Nanobody mutations at the surface of ribosomal protein uS19

A histidine stands out at this site on uS19, a protein of the bacterial small ribosomal subunit: it sits on a strand among mostly hydrophobic neighbours, offering both its ring and its backbone to a partner. All structures and binding outcomes here are computed predictions, with no experiment behind them.

Target sequence: MAEKEIFVEPKLLKRITNMNEKGEKFLIKTWSRRSSVIQEMVGHTIAVYNGRIHVPVYVTRDMTGHKLGEFAPTRTFRGHGSKSKERSKAQK

Starting nanobody: QLQLVESGGGLVQAGGSMRLSCAASGTIENALTGWHRQAPGKQRELVARIGNRWPYYDDSVKGRFTISRDNTKNTVYLQMNSLKVEDTAVYYCAALVFDEEEEERLIEYWGQGTQVTVSS

Here is the predicted structure of the unmutated complex.
């Protein structure tokens, strides 16, 4: 289990790094659903492509280690009574 | 054009609980939704925010407030527990949607606000 399984698209990483050095929090647009959420992204708003549109994601510490695409699902609605992925009350 | 309507505000004693609701006129599934508040003479501040399922809380409310969202009812909730006098403010529901045409902007939709007053 090595950290080398963490992938972040190079352009995205560069934008995050540059903004952090300048103390900026401008909206970041990406198509890189497979990029991992890393600590440097926390507090940024990233608009993540879901196959049709970009969905804004406010990155929190609890999201680190997950993929960006997990927060911009490709399916929007599954019909009646979708209790779907109701938030577990586990973490914040 | 998304319209947001808050409800549930009012007067409550310190230590009490209150639940705010925000009904949206359309889908919020692809929006970043949340609550802000503005106390008299102060700037509006972010209280809590939730996208698909991972909430953010300001440190001043963490552990006391819970944000949740029901995409099938297009409704955002704020459960407020252990209320303090300093939580007194107008609470605003907000929804942020990415503008595909102007790629660098979020469109901000705001409710009218609901007053929460916490008395000692």
């Amino acid at each position: 289990m090595a950290e080398k399984e963490i992938f972040v698209e190079p352009k995205l990483l560069k934008r995050i790094t540059n903004m952090n050095e300048k103390g900026e929090k401008f909206l970041i647009k990406t198509w890189s659903r497979r990029s991992s959420v890393i600590q440097e992204m926390v507090g940024h708003t990233i608009a993540v492509y879901n196959g049709r549109i970009h969905v804004p994601v406010y990155v929190t510490r609890d999201m680190t280690g997950h993929k960006l695409g997990e927060f911009a699902p490709t399916r929007t609605f599954r019909g009646h009574g979708s209790k779907s992925k109701e938030r577990s009350k586990a973490q914040k | 054009q998304l319209q947001l309507v808050e409800s549930g505000g009012g007067l409550v004693q310190a230590g009490g609980s209150m639940r705010l609701s925000c009904a949206a006129s359309g889908t919020i599934e692809n929006a970043l939704t949340g609550w802000h508040r503005q106390a008299p003479g102060k700037q509006r501040e972010l209280v809590a925010r939730i996208g698909n399922r991972w909430p953010y809380y300001d440190d001043s409310v963490k552990g006391r407030f819970t944000i949740s969202r029901d995409n099938t009812k297009n409704t955002v909730y704020l459960q407020m527990n252990s209320l303090k006098v300093e939580d007194t403010a107008v609470y605003y529901c907000a929804a942020l949607v990415f503008d595909e045409e102007e790629e660098e902007r979020l469109i901000e939709y705001w409710g009218q606000g609901t007053q929460v007053t916490v008395s000692s």

Numbering is sequential along each chain and follows no antibody scheme. That histidine is target His54, and the starting binder meets it with Phe98 and Glu100 of CDR3. CDR1 lies along target Ile53, Val55, Pro56 and Tyr58, while CDR2 reaches the helical region around target Met63 and Phe71. Each candidate is made from, and compared with, the best design so far, which I call the parent.

1. With Phe98 to Trp and Glu103 to Tyr, both in CDR3, interaction with the target is predicted to be strongly disfavoured. In the parent, Phe98 rests against target Leu27, Lys29, Ala47 and His54, and Glu103 forms a salt bridge with that lysine. The candidate has no reliable bound structure. Crowding by the larger indole and loss of the charge pair are both plausible causes.

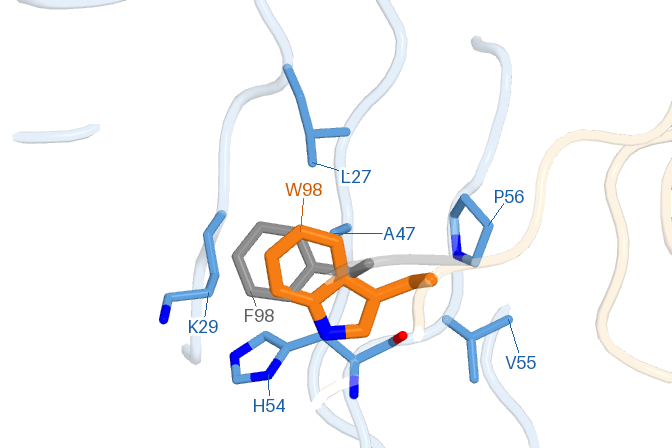
Phe98 to Trp near target Leu27, Lys29, Ala47 and His54, with the old side chain gray, the new one orange and target residues blue. These views use one predicted model apiece and draw its polar contacts as dashes; the description keeps to bonds found in a majority of the models.

2. Think of Glu29 to Asn plus Phe98 to Lys as a large downgrade to predicted binding. Binder Glu29, in CDR1, only grazes target Arg75 and Thr76, whereas Phe98 covers a largely nonpolar patch. I suspect that placing a charge there is costly, but the mutations come together and the model cannot place this candidate with confidence.

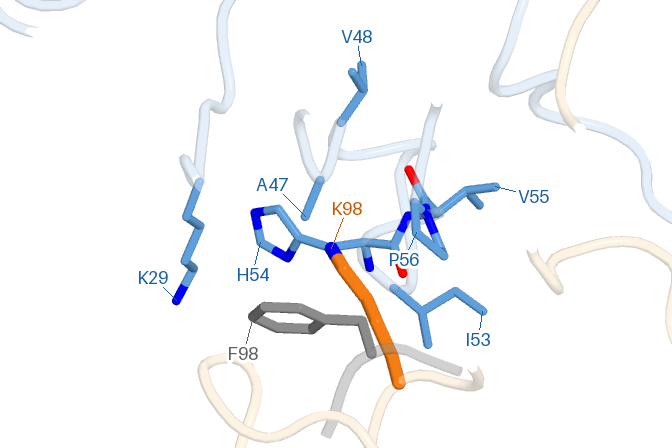
Phe98 to Lys, overlaid on the parent's pose, beside target Lys29, Ala47 and His54.

3. Here's my read on Glu100 to Asp: probably no real difference in predicted affinity. The shorter CDR3 residue still contacts target Ile53 and hydrogen-bonds to the backbone and side chain of His54, so the extra methylene appears dispensable. Binder Glu29 also picks up a salt bridge to target Arg75, without net benefit. The parent stays.

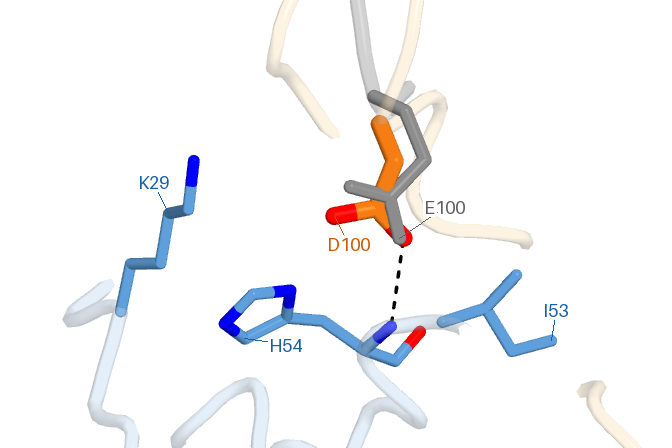
Glu100 to Asp near target Lys29, Ile53 and His54, with the parent overlaid on the new pose.

4. Should the binder carry Val97 to Phe, its affinity is predicted to rise. Valine at this CDR3 position makes no consistent target contact, and phenylalanine only brushes target Pro56. That hardly explains the gain, though the ring might help support the loop. This candidate becomes the parent.

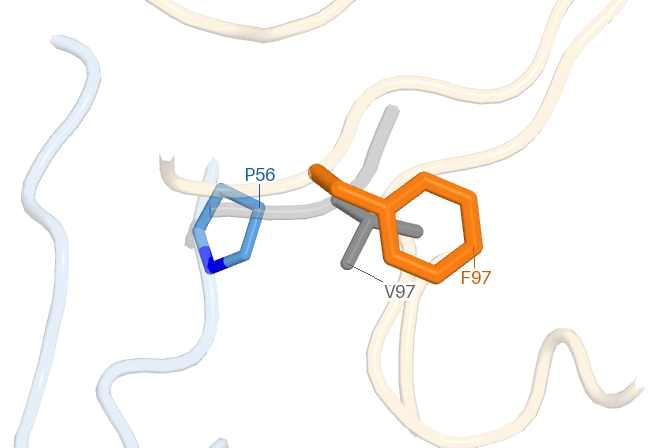
Val97 to Phe beside target Pro56.

5. Under the Glu104 to Arg mutation, the modelled interaction is essentially unaffected. Both side chains only skim target Leu27. Tolerance of a full charge reversal suggests that this CDR3 position does little at the interface in the current parent, which keeps its glutamate.

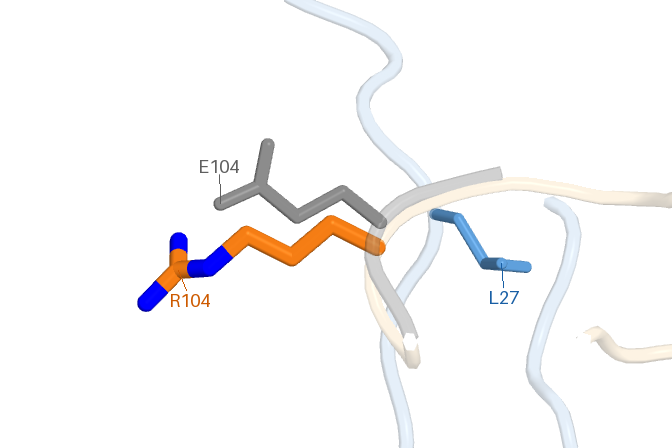
Glu104 to Arg beside target Leu27.

6. Think of Leu106 to Thr as a downgrade to predicted binding. The CDR3 leucine spans target Leu27 and Pro56, while threonine reaches only Leu27. A shorter, branched side chain bearing a hydroxyl is probably a poorer cover for this hydrophobic surface. Leu106 stays.

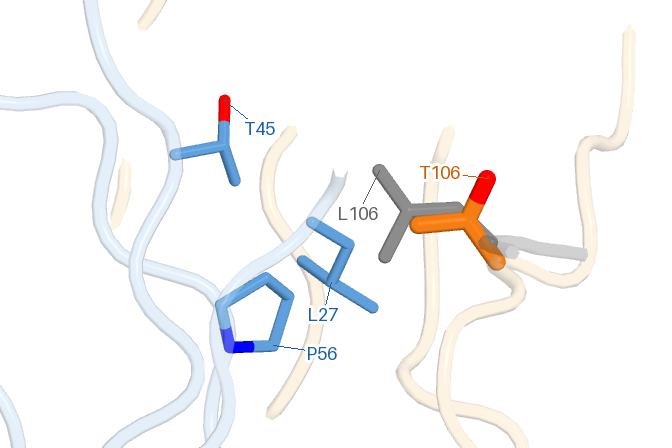
Leu106 to Thr near target Leu27, Thr45 and Pro56.

7. My read on Phe98 to Val is that computed affinity hardly moves. Valine keeps target Leu27, Ala47 and His54 and trades Lys29 for Pro56. Around it, binder Asp99 and Glu102 gain backbone hydrogen bonds to target Lys29, and binder Glu104 gains a salt bridge to target Arg15, while binder Leu106 loses target Pro56. The gains and losses may cancel, and the parent is unchanged.

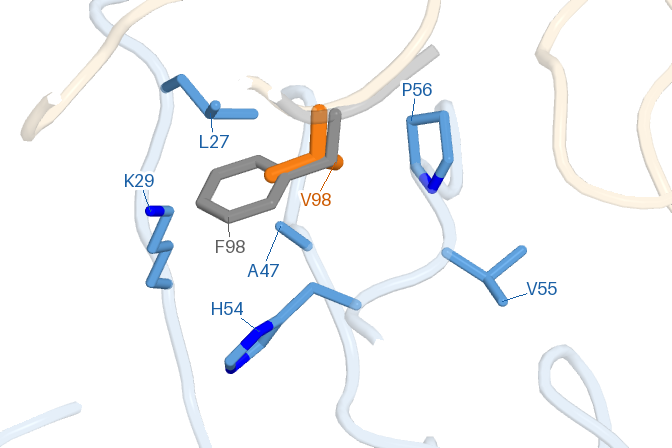
Phe98 to Val among target Leu27, Lys29, Ala47, His54 and Pro56.

8. Should the binder carry Leu32 to Phe, its affinity is expected to fall sharply. This CDR1 leucine sits against target Pro56 and Tyr58, and with phenylalanine no dependable binding mode emerges. Both residues are hydrophobic, so shape is the likelier problem: the space may not take a larger, rigid ring.

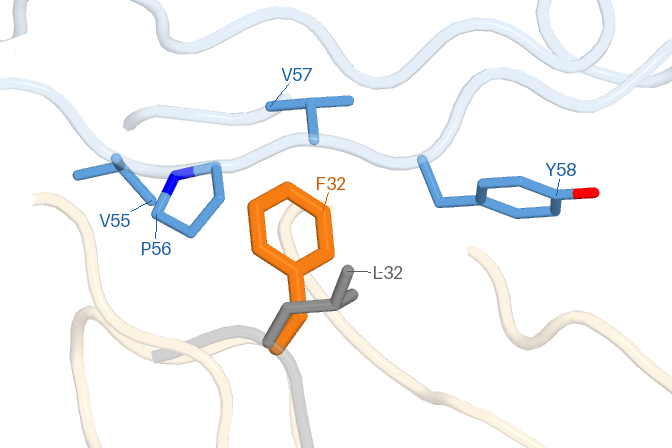
Leu32 to Phe, overlaid on the parent's pose, beside target Val55, Pro56, Val57 and Tyr58.

9. With Glu100 to Tyr, the predicted interaction is about the same. Tyrosine gives up the contact with target Ile53 but preserves the hydrogen bonds to the backbone and side chain of His54. Taken with the aspartate result, this suggests that the bonding matters more than length or charge. The parent keeps Glu100.

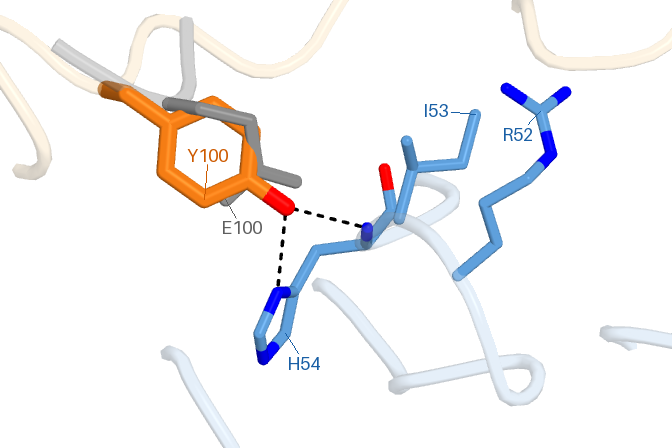
Glu100 to Tyr near target Arg52, Ile53 and His54.

10. Think of Phe98 to Gln as a major downgrade to modelled binding. No trustworthy arrangement replaces the ring's contacts with target Leu27, Lys29, Ala47 and His54. This mutation comes alone, so position 98 is responsible. Since the smaller valine is tolerated, I infer that the patch dislikes a polar amide, which would have to shed water to sit there.

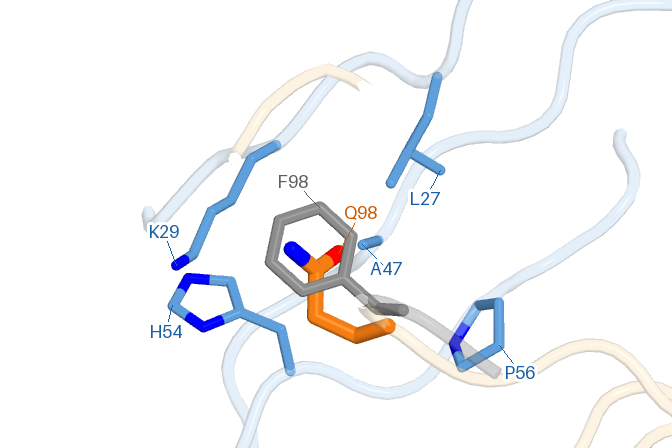
Phe98 to Gln among target Leu27, Lys29, Ala47 and His54.

11. Here's my read on Phe98 to Ala: probably a gain in predicted affinity. Of the ring's contacts, alanine retains only target His54. As with valine, however, binder Asp99 and Glu102 gain backbone hydrogen bonds to target Lys29, and binder Glu104 pairs with target Arg15. This time binder Leu106 also holds on to target Pro56. A methyl group may let CDR3 settle against the target without displacing a neighbour. This is the new parent.

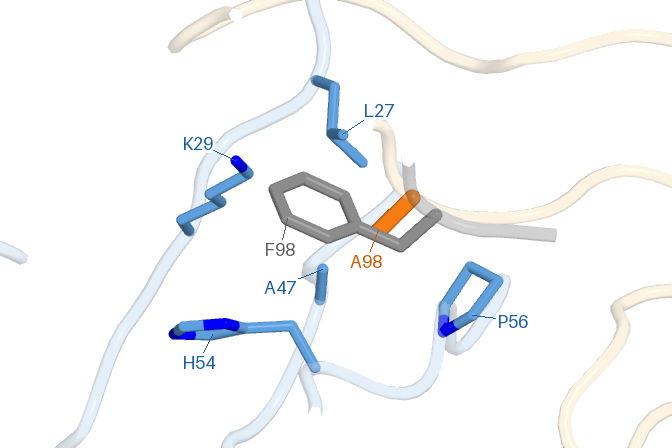
Phe98 to Ala among target Leu27, Lys29, Ala47, His54 and Pro56.

12. Should the binder carry Asn52 to Tyr and Tyr56 to His, both in CDR2, its computed affinity rises. Asn52 hydrogen-bonds to the backbone of target Phe71 and touches Pro73; tyrosine drops that bond and lies against both residues. Binder His56 keeps the old tyrosine's contacts with target Tyr58 and Thr60. An aromatic ring suits a phenylalanine and proline surface, but neither mutation is tested alone, so both go into the new parent with the credit shared.

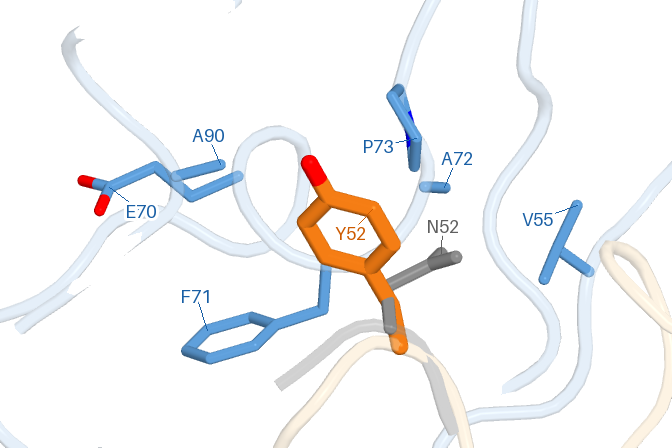
Asn52 to Tyr near target Glu70, Phe71, Ala72 and Pro73.

13. Under the Asp99 to Trp mutation, binding is predicted to be strongly disfavoured. The backbone hydrogen bond from this CDR3 position to target Lys29 survives, and binder Glu100 gains one to the same lysine, so the contacts do not explain the loss. Perhaps the loop's shape depends on a small or acidic side chain here.

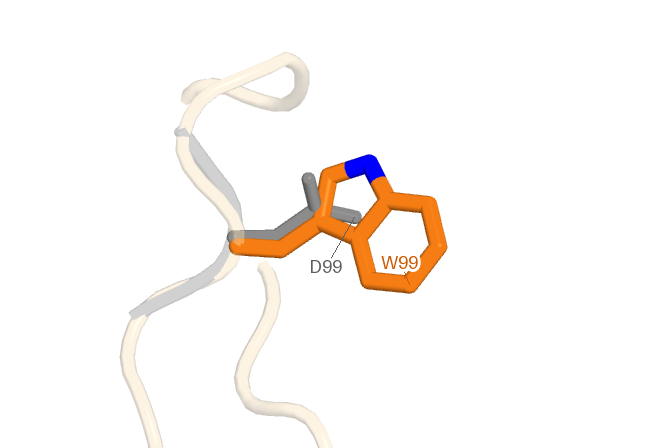
Asp99 to Trp, with no target residue near enough to draw.

14. Think of Arg105 to Leu as a downgrade to expected binding. Either residue at this CDR3 position makes only glancing contact with target Leu27, which leaves the result unexplained. An indirect effect on the loop is possible. The parent keeps its arginine.

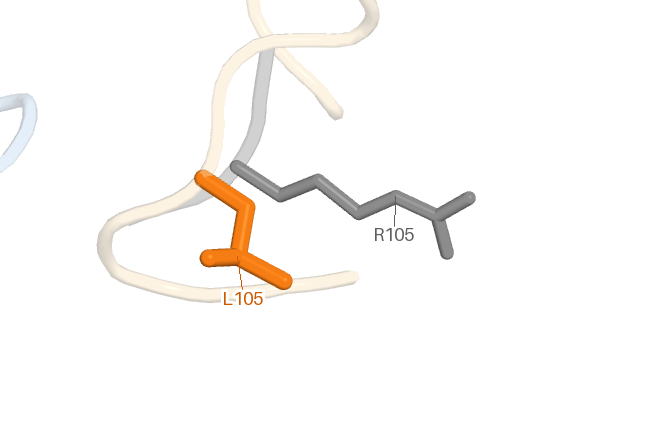
Arg105 to Leu, with no target residue within drawing range.

15. My read on Asn30 to Phe with Leu96 to Ile is a probable loss in modelled affinity. In CDR1, phenylalanine keeps target Ile53 and Val55 and adds Pro73. In CDR3, position 96 remains at the fringe of target Pro56, but binder Leu106 loses its contact with that proline. The lost packing may contribute, though the blame cannot be assigned to either mutation.

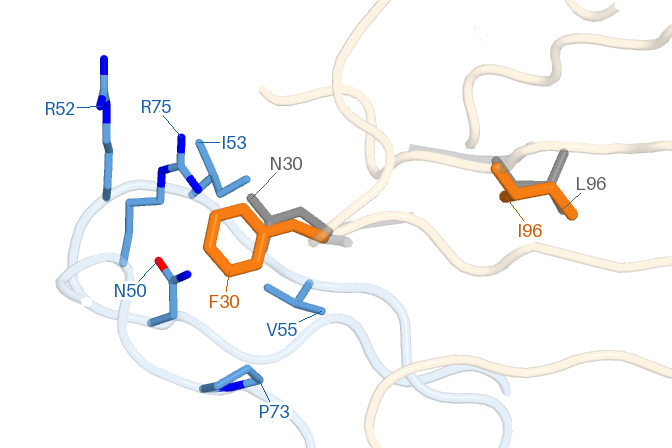
Asn30 to Phe and Leu96 to Ile, shown with target Ile53, Val55, Pro73 and Arg75.

16. Should the binder carry Trp54 to Phe, its predicted affinity holds steady. The smaller CDR2 ring meets the same target residues: Asp62, Met63, His66 and Phe71. Next door, binder Arg53 gains a salt bridge to target Glu70 and contact with Phe71. Either aromatic seems adequate for this patch, and Trp54 remains in the parent.

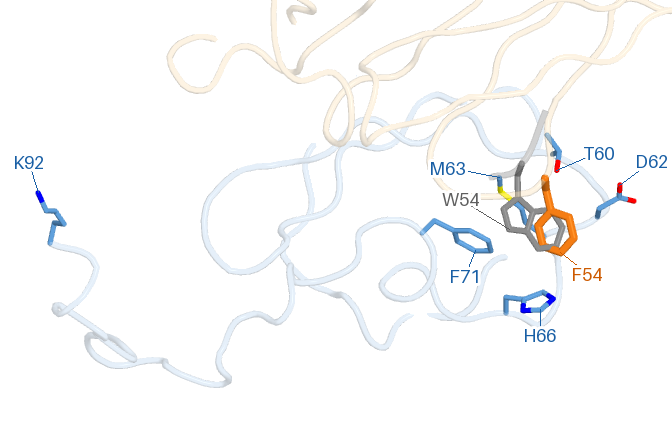
Trp54 to Phe among target Asp62, Met63, His66 and Phe71.

17. With Trp54 to Ser and Glu102 to Trp, the computed interaction is heavily disfavoured, and no convincing complex forms. Serine is probably too small and polar to replace the indole against target Met63 and Phe71. A bulky residue at binder position 102 might also disturb its backbone hydrogen bond to target Lys29, and the two effects cannot be separated.

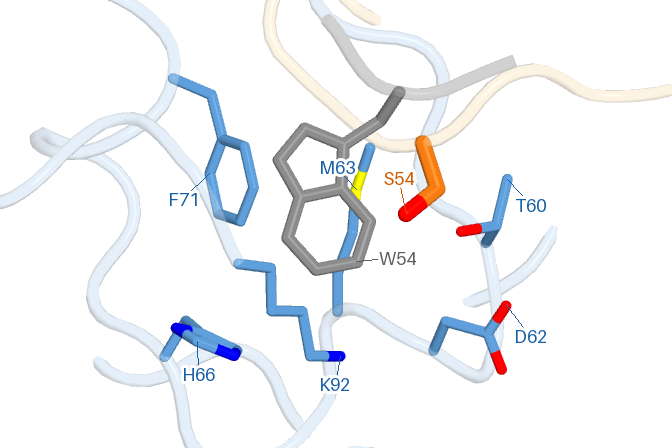
Trp54 to Ser, overlaid on the parent's pose, among target Asp62, Met63, His66 and Phe71.

18. Think of Glu104 to Trp as a downgrade to predicted binding. Glutamate now forms a salt bridge with target Arg15 and leans on Phe26; tryptophan loses both and merely grazes target Leu27. Arginine is harmless here in candidate 5, but that parent lacks the salt bridge. The position seems to matter once the loop engages Arg15.

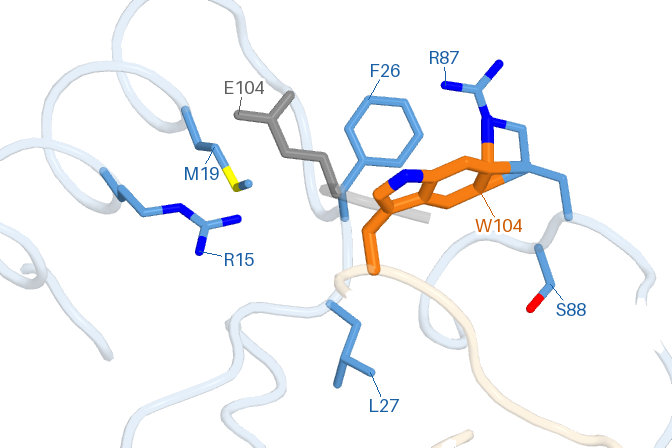
Glu104 to Trp near target Arg15, Met19, Phe26 and Leu27.

19. Here's my read on His56 to Met with Glu104 to Trp: probably a large loss in predicted affinity. Methionine keeps the contacts with target Tyr58 and Thr60. Tryptophan this time lies against target Arg15, Met19 and Phe26, but cannot make the salt bridge. The drop exceeds that for tryptophan alone, suggesting that methionine adds a cost in this combination, although its contacts do not show why.

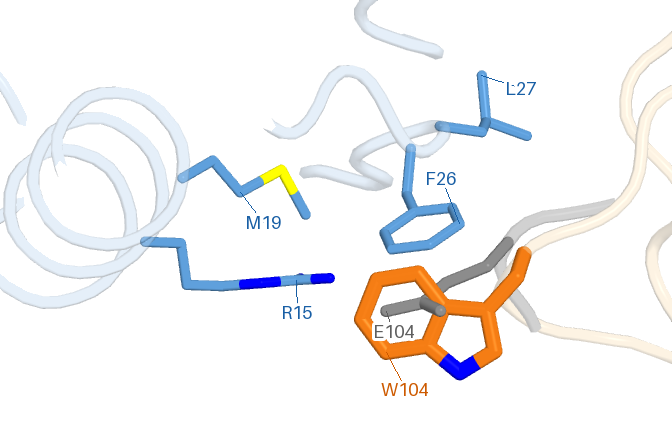
Glu104 to Trp in the double mutant, with target Arg15, Met19, Phe26 and Leu27.

The best design overall is candidate 12, which carries Asn52 to Tyr, Tyr56 to His, Val97 to Phe and Phe98 to Ala. It is predicted to bind far better than the start, with a confidently modelled interface.

Its sequence: QLQLVESGGGLVQAGGSMRLSCAASGTIENALTGWHRQAPGKQRELVARIGYRWPHYDDSVKGRFTISRDNTKNTVYLQMNSLKVEDTAVYYCAALFADEEEEERLIEYWGQGTQVTVSS

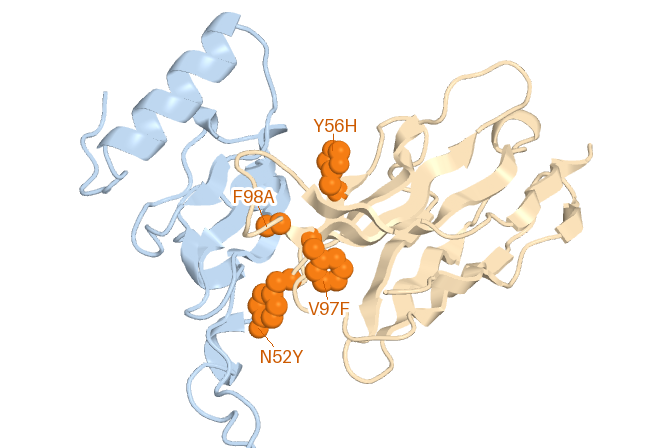
The whole final complex, with the target pale blue, the binder pale orange and side chains that differ from the start as orange spheres.

In CDR3, the predictions favour a small nonpolar residue at binder position 98, facing target His54. Alanine does best, apparently by letting the backbone at 99 and 102 reach target Lys29 and an acid at 104 reach target Arg15. Position 100 hydrogen-bonds to target His54 as glutamate, aspartate or tyrosine, and leucine at 106 covers target Leu27 and Pro56. Binder Phe97, Asp99 and Arg105 are also preferred, for reasons their contacts leave open.

In the other loops, the predictions favour binder Leu32 against target Pro56 and Tyr58, an aromatic at binder position 54 against target Met63 and Phe71, and binder Tyr52 and His56 as a pair. They argue against polar or charged residues at 98, a larger ring at 32, threonine at 106, and tryptophan at 99 or in place of the salt-bridging glutamate at 104.